Side-chain substitutions in a nanobody against a plasmid stabilization protein

The starting design is a 120-residue nanobody modelled against a plasmid stabilization system protein from a termite gut metagenome. It sits across the target's helices and N-terminal strand.

Target sequence: MVVEWSDVAKDDLKQITRYLENNWSAKVVNKFARNMDKEVDRITLFPCAFPVVHRKKDVRSCDVRRCVVSKINSIYYSVKENTILILAIIDNRQSSSPYT

Starting nanobody: EVQLLESGGGEVQPGGSLRLSCAASGFTVGTSQMSWYRQAPGKQREWVSVISGSGRTSYAESVKGRFTISRDNAKNTLYLQMSSLRAEDTAVYYCAKYGSVLTGDYGTYWGQGTLVTVKP

Structure prediction before any mutation:
């Protein structure tokens, strides 16, 4: 499976990394990045192993799945043919998400 | 700067073999997620194969058992060994490098492509 990043997900990562750089340390930023890359690699190996959180409504849309990363953030993604699309990176402490 | 240069394309008879190469610079192939894509005239670009950062591989059903993705970390080069070639394998083949969160580069980088023609 191949991975693509949505513009939304890229912006999410930029915001999170900027926050961590400004409020914590380079070690924290690097740990966050390594944890994210580890879970993305797991998604590419086991794309259907993580829970569906939003069912598709038509033939052309895709189920949205959620992969929790270190209890802090979630990766929201979909699988279409041979592509994994990373849709958003969301803080688990938020009261809602666009996919629930 | 990330650069990808494909080579090894050409004309081949049905049932023949070719090995494509993707010479990489500006990053380490051995730890990167990389893919081969192809685009036949008048068709959308389609995925062919991927090697993950950890070295695991996957293939499109249409090429499974005939194509093998590999890499040589010493040469910083990605390969696609193609066997039992068919007319429908005729396309421009592209290698692609995916970004990672650790590097902060989330873009996808494409090579210029190399043409494979399987004579009917």
């Amino acid at each position: 499976m191949v991975v693509e990043w949505s513009d939304v997900a890229k912006d999410d990562l930029k915001q999170i990394t900027r926050y961590l750089e400004n409020n914590w340390s380079a070690k924290v930023v690097n740990k966050f990045a390594r944890n994210m890359d580890k879970e993305v690699d797991r998604i590419t190996l086991f794309p259907c192993a993580f829970p569906v959180v939003h069912r598709k409504k038509d033939v052309r849309s895709c189920d949205v799945r959620r992969c929790v990363v270190s209890k802090i953030n979630s990766i929201y993604y979909s699988v279409k043919e041979n592509t994994i699309l990373i849709l958003a990176i969301i803080d688990n402490r938020q009261s809602s998400s666009p996919y629930t | 700067e990330v650069q990808l240069l494909e080579s090894g394309g050409g004309e081949v008879q049905p049932g023949g073999s070719l090995r494509l190469s993707c010479a990489a610079s500006g990053f380490t192939v051995g730890t990167s997620q990389m893919s081969w894509y192809r685009q036949a005239p008048g068709k959308q670009r389609e995925w062919v194969s991927v090697i993950s950062g950890s070295g695991r591989t996957s293939y499109a059903e249409s090429v499974k058992g005939r194509f093998t993705i590999s890499r040589d970390n010493a040469k910083n080069t990605l390969y696609l060994q193609m066997s039992s070639l068919r007319a429908e394998d005729t396309a421009v083949y592209y290698c692609a490098k995916y970004g990672s969160v650790l590097t902060g580069d989330y873009g996808t980088y494409w090579g210029q492509g190399t043409l494979v023609t399987v004579k009917p």

Numbering runs sequentially along each chain and follows no antibody scheme. All structures and outcomes here are computed, and none has been confirmed by experiment.

In the binder's CDR3, V101 nestles among target W5, L13, A33, M36 and D37, while L102 lies against target A33 and R34. Both make backbone hydrogen bonds to target D37. Binder Y106 rests on target K10 and L13, and binder W47, V50 and Y98 gather around target V2. In CDR2, S54 hydrogen-bonds to target D41 and R56 leans on target L45. In CDR1, Q33 bonds to the backbone of target M1.

The S35→M mutant is predicted to engage the target less strongly than the starting design. The CDR1 serine only grazes target V2, and with methionine the binder has no reliable placement. There may be too little room for a longer side chain, so serine stays.

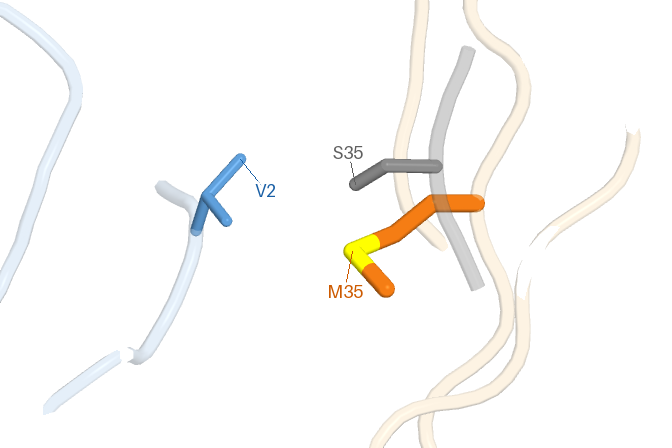
Binder S35→M beside target V2, with the old side chain gray, the new one orange and the target blue. Throughout, dashed lines are the polar contacts of just the one model drawn; the discussion ignores those that don't recur across predictions.

Relative to the running best, still the starting design, R56→I with Y106→L seems to favor complex formation in the model. Binder I56 keeps the contact with target L45, while L106 holds on to target L13 and trades K10 for W5. Both put aliphatic side chains against nonpolar ones, a plausible benefit, though their effects cannot be separated. The interface also shifts: binder Q33 gains a hydrogen bond to target T44, framework Y37 gains one to the target M1 backbone, and binder W47 and V50 leave target V2. Both substitutions carry forward.

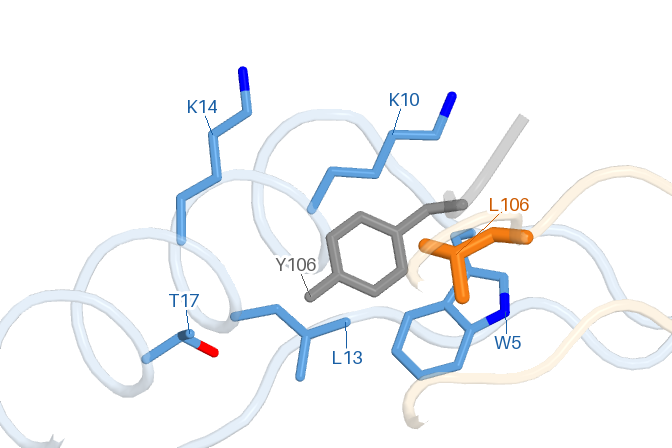
Binder Y106→L with target W5, K10, L13, K14 and T17.

In the G53→S mutant, the computed interaction is about the same. The CDR2 glycine hardly reaches target D41, whereas serine hydrogen-bonds to it. Such a bond may only repay the cost of displacing water, and the running best keeps glycine.

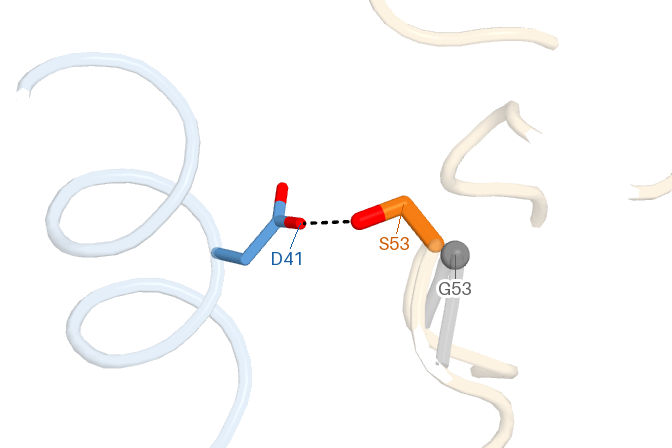
Binder G53→S next to target D41.

The mutant pairing Y98→V with L106→I is expected to bind far less tightly than the running best. Binder Y98 had bonded to the target M1 backbone and lain against M1 and V3, while L106 covered target W5 and L13. No dependable complex emerges to show which change matters more, and neither is kept.

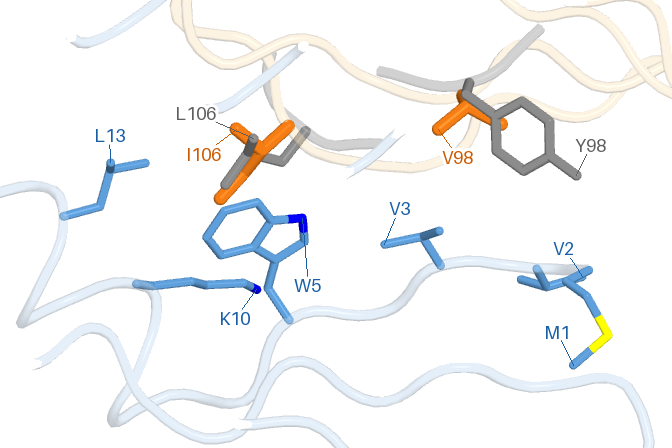
Binder Y98→V and L106→I with target M1, V2, V3, W5, K10 and L13.

The Q33→M mutant is predicted to engage the target far more strongly than the running best. Glutamine touched target D41 and hydrogen-bonded to T44, whereas methionine lies against both. Elsewhere, binder S100 gains a hydrogen bond to target D37. Despite its polar residues, this stretch of helix appears to reward nonpolar packing over a hydrogen bond. M33 is adopted.

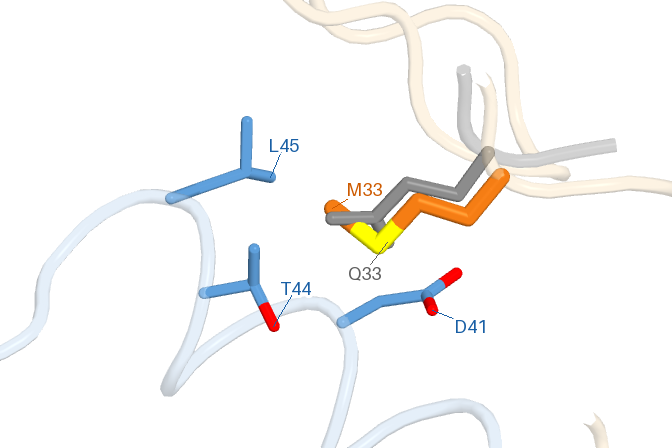
Binder Q33→M against target D41, T44 and L45.

Relative to the running best, S58→N with S100→K is predicted to favor the complex. Binder S58 scarcely met target L45, but the longer asparagine hydrogen-bonds to its backbone. Binder K100 replaces serine's hydrogen bond to target D37 with packing, and the framework gains contacts with target M1 and N82. Lysine may suit this acidic neighborhood, although no salt bridge appears. The pair goes forward together.

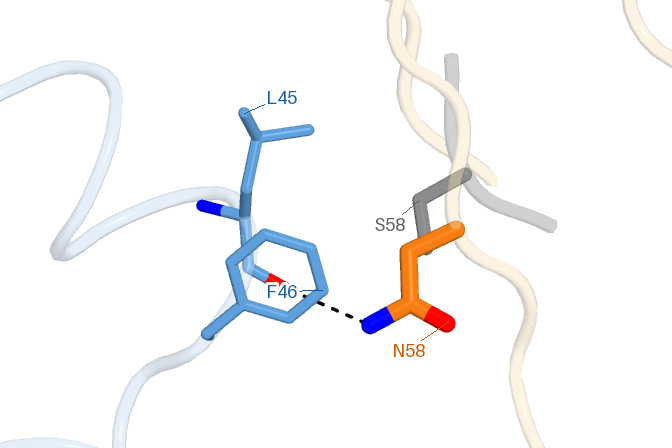
Binder S58→N near target L45 and F46.

With M33→R and K100→Y, the modelled interaction is greatly weakened. Binder R33 forms a salt bridge with target D41 and reaches V40, but loses methionine's contact with L45. Binder Y100 sits on target D37 as lysine did. Burying arginine's charge or removing lysine's could outweigh the bridge, and both substitutions are dropped.

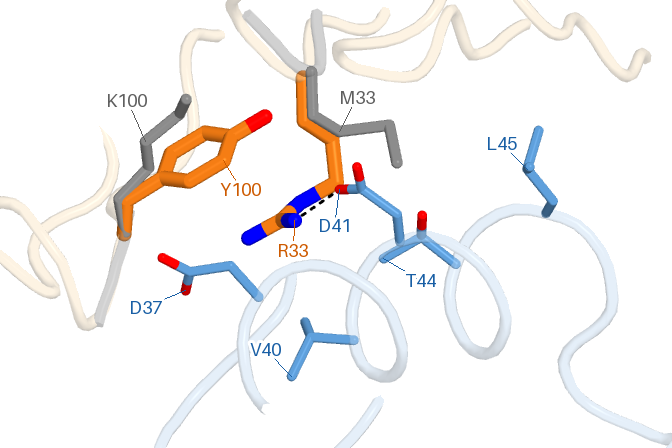
Binder M33→R and K100→Y along target D37, V40, D41, T44 and L45.

The mutant carrying S52→F and Y98→H is expected to bind much less tightly than the running best. Binder S52 had touched target L45, and Y98 had spanned target M1, V3 and T44. The mutant cannot be placed with confidence, so crowding by phenylalanine and histidine's shorter reach remain guesses. Neither is retained.

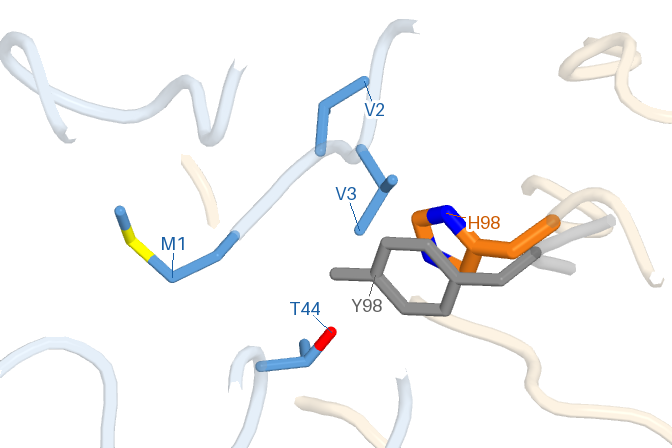
Binder Y98→H with target M1, V2, V3 and T44.

The M33→Y and L102→D mutant is predicted to engage the target far less strongly than the running best. Binder M33 had covered target D41, T44 and L45, and L102 had covered target N30, A33 and R34. The new arrangement is uncertain, but tyrosine may be too bulky, and aspartate would bring negative charge toward target D37. The pair is discarded.

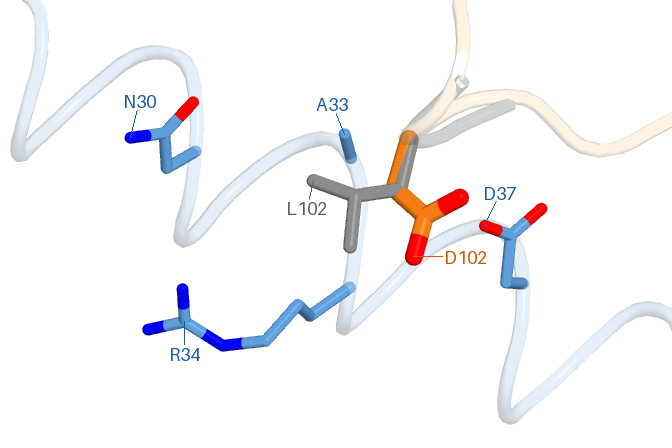
Binder L102→D with target N30, A33, R34 and D37.

Relative to the running best, N58→W with V101→H seems to strongly disfavor the modelled complex. Tryptophan removes the amide that bonded to the target L45 backbone, and histidine puts a polar ring in valine's largely nonpolar niche by target W5, L13 and M36. Either could be costly, but there is no trustworthy structure to consult. The running best stands.

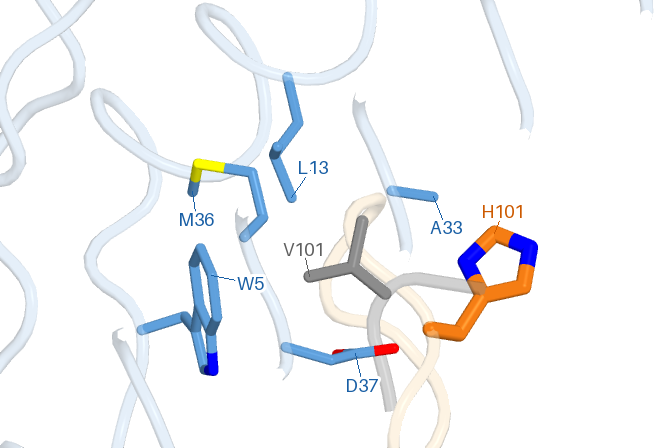
Binder V101→H, laid onto the earlier design's pose, among target W5, L13, A33, M36 and D37.

In the Y98→F and L102→E mutant, the predicted interaction is much weaker. Lacking the hydroxyl, binder F98 loses the bond to the target M1 backbone and contacts V2 and T44. Binder E102 keeps its backbone bond to target D37, but loses N30 and A33 and brings its own negative charge close to D37. Repulsion probably compounds the lost contacts, and both changes are set aside.

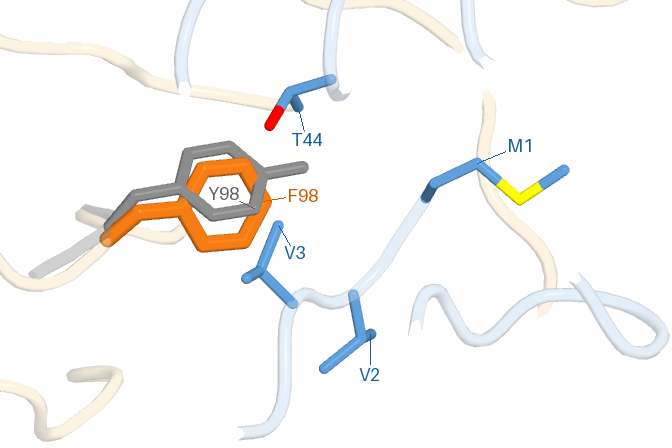
Binder Y98→F beside target M1, V2, V3 and T44.

The mutant combining M33→Y with L102→R is expected to bind far less tightly than the running best. It replaces two nonpolar side chains that lay along the target helix and yields no convincing placement, so it is dropped. A positive charge at binder position 102 fails to rescue the tyrosine mutant, though Y33 itself could explain both losses.

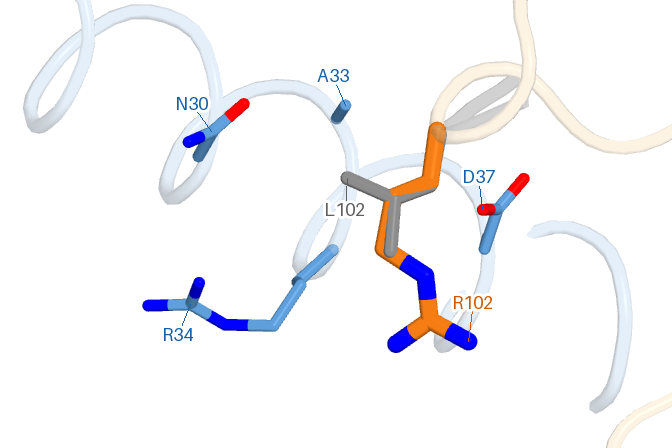
Binder L102→R near target N30, A33, R34 and D37.

The M33→L and V101→H mutant is computed to engage the target much less strongly than the running best. Binder L33 retains target D41 and T44 but loses L45. Binder H101 keeps its backbone bond to target D37 yet loses W5 and M36, and neighboring L102 and L106 shed contacts too. Histidine seems to unsettle CDR3, despite a new salt bridge from binder K100 to target D41. This mutant goes no further.

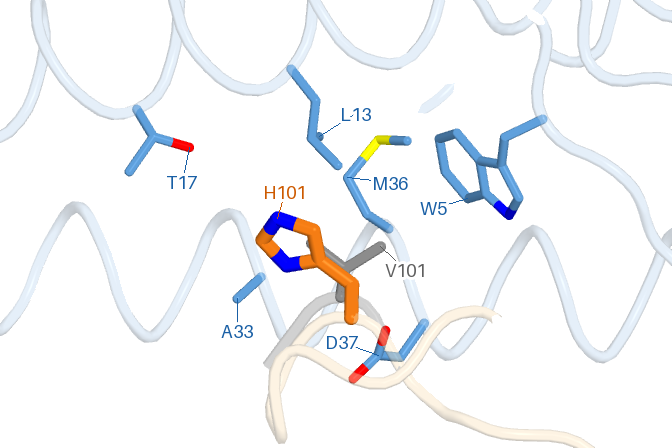
Binder V101→H among target W5, L13, T17, A33, M36 and D37.

Relative to the running best, I56→T with Y98→F is predicted to disfavor complex formation. Binder T56 still touches target L45 but loses isoleucine's contact with F46, and F98 again lacks the bond to target M1. Neither is kept. The setback is milder than when F98 accompanied E102, suggesting that glutamate carried its own penalty.

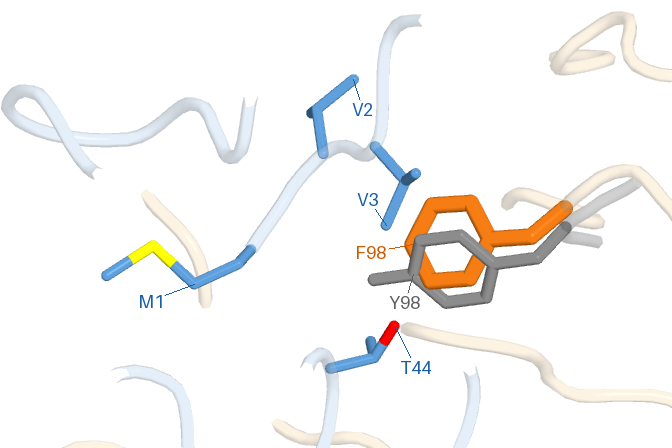
Binder Y98→F with target M1, V2, V3 and T44.

With M33→L and V50→I, the modelled interaction is strengthened. Binder L33 covers target D41, T44 and L45 as methionine did, while I50 adds target T44 to valine's contact with L45. Fuller packing here may outweigh the packing that binder W47 and Y98 lose on target M1. Both carry forward, and leucine's acceptability points to histidine as the problem in their earlier pairing.

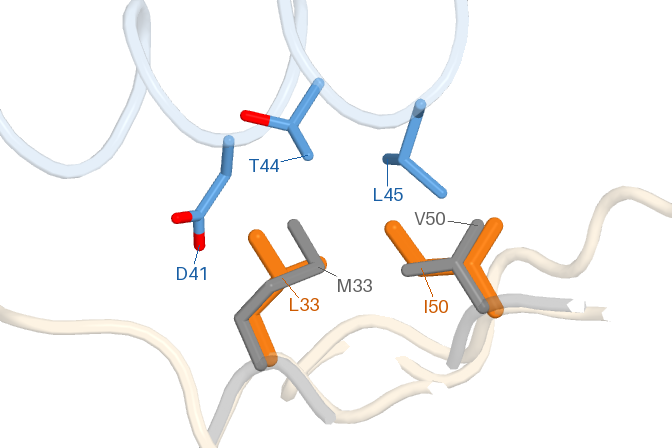
Binder M33→L and V50→I against target D41, T44 and L45.

The I50→R mutant is expected to bind far less tightly than the running best. Isoleucine fitted against target T44 and L45, and arginine leaves the binder without a credible docking position. A long, charged side chain probably cannot be accommodated there, so isoleucine stays.

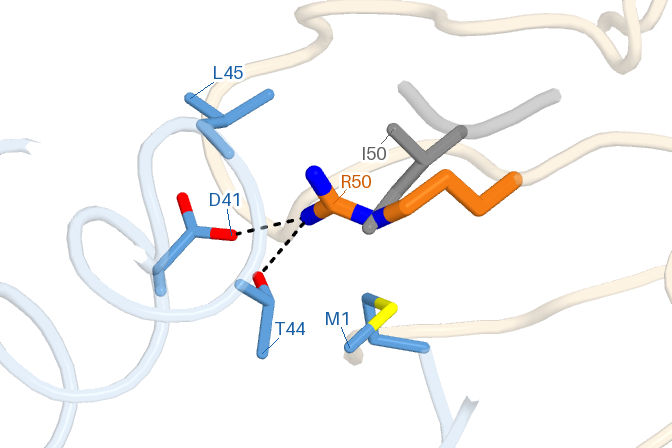
Binder I50→R with target M1, D41, T44 and L45.

The I50→Y and S52→M mutant is predicted to engage the target far less strongly than the running best. Both new side chains touch target L45, as the old ones did, but position 50 loses target T44. Binder I56 also leaves target L45 and framework Y37 releases target V2, as though the added bulk pries the surfaces apart. Neither is adopted.

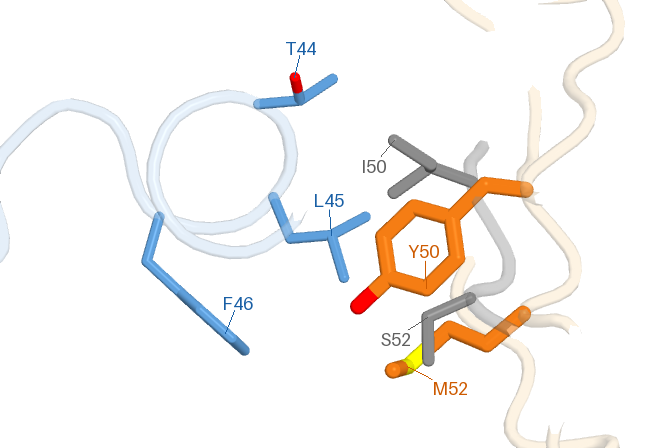
Binder I50→Y and S52→M beside target T44, L45 and F46.

The best design overall carries Q33→L, V50→I, R56→I, S58→N, S100→K and Y106→L. Its interface is confidently modelled, and its predicted binding is far better than the starting design's.

Final nanobody: EVQLLESGGGEVQPGGSLRLSCAASGFTVGTSLMSWYRQAPGKQREWVSIISGSGITNYAESVKGRFTISRDNAKNTLYLQMSSLRAEDTAVYYCAKYGKVLTGDLGTYWGQGTLVTVKP

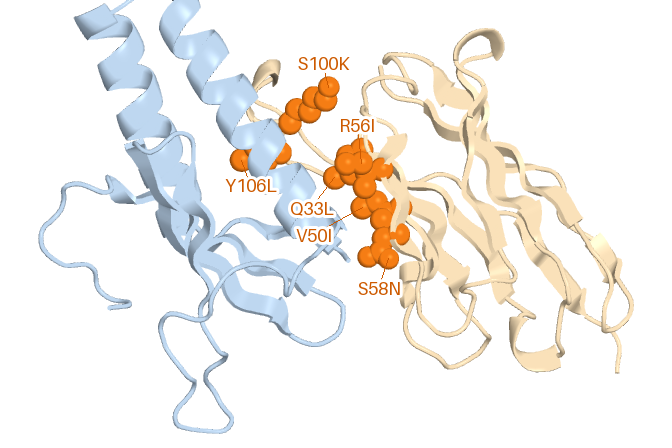
The whole final complex, with the target pale blue, the binder pale orange and side chains that differ from the start as orange spheres.

Against this target, the predictions favor medium-sized aliphatic side chains on two patches. Binder L33, I50 and I56 cover the region around target T44, L45 and F46, while binder V101, L102 and L106 cover target W5, L13 and the helix from N30 to D37. Around these, the favored design has a lysine at 100 against target D37, with binder Y37, N58 and Y98 hydrogen-bonding to the target backbone.

The predictions argue against methionine at binder position 35 and arginine at 50. Less certainly, because the substitutions came in pairs, they disfavor aromatic bulk at 33, 50, 52 or 101, charge at 33 or 102, and replacing Y98. An added hydrogen bond or salt bridge to target D41 is not enough to improve predicted binding, and close nonpolar fit appears to matter more.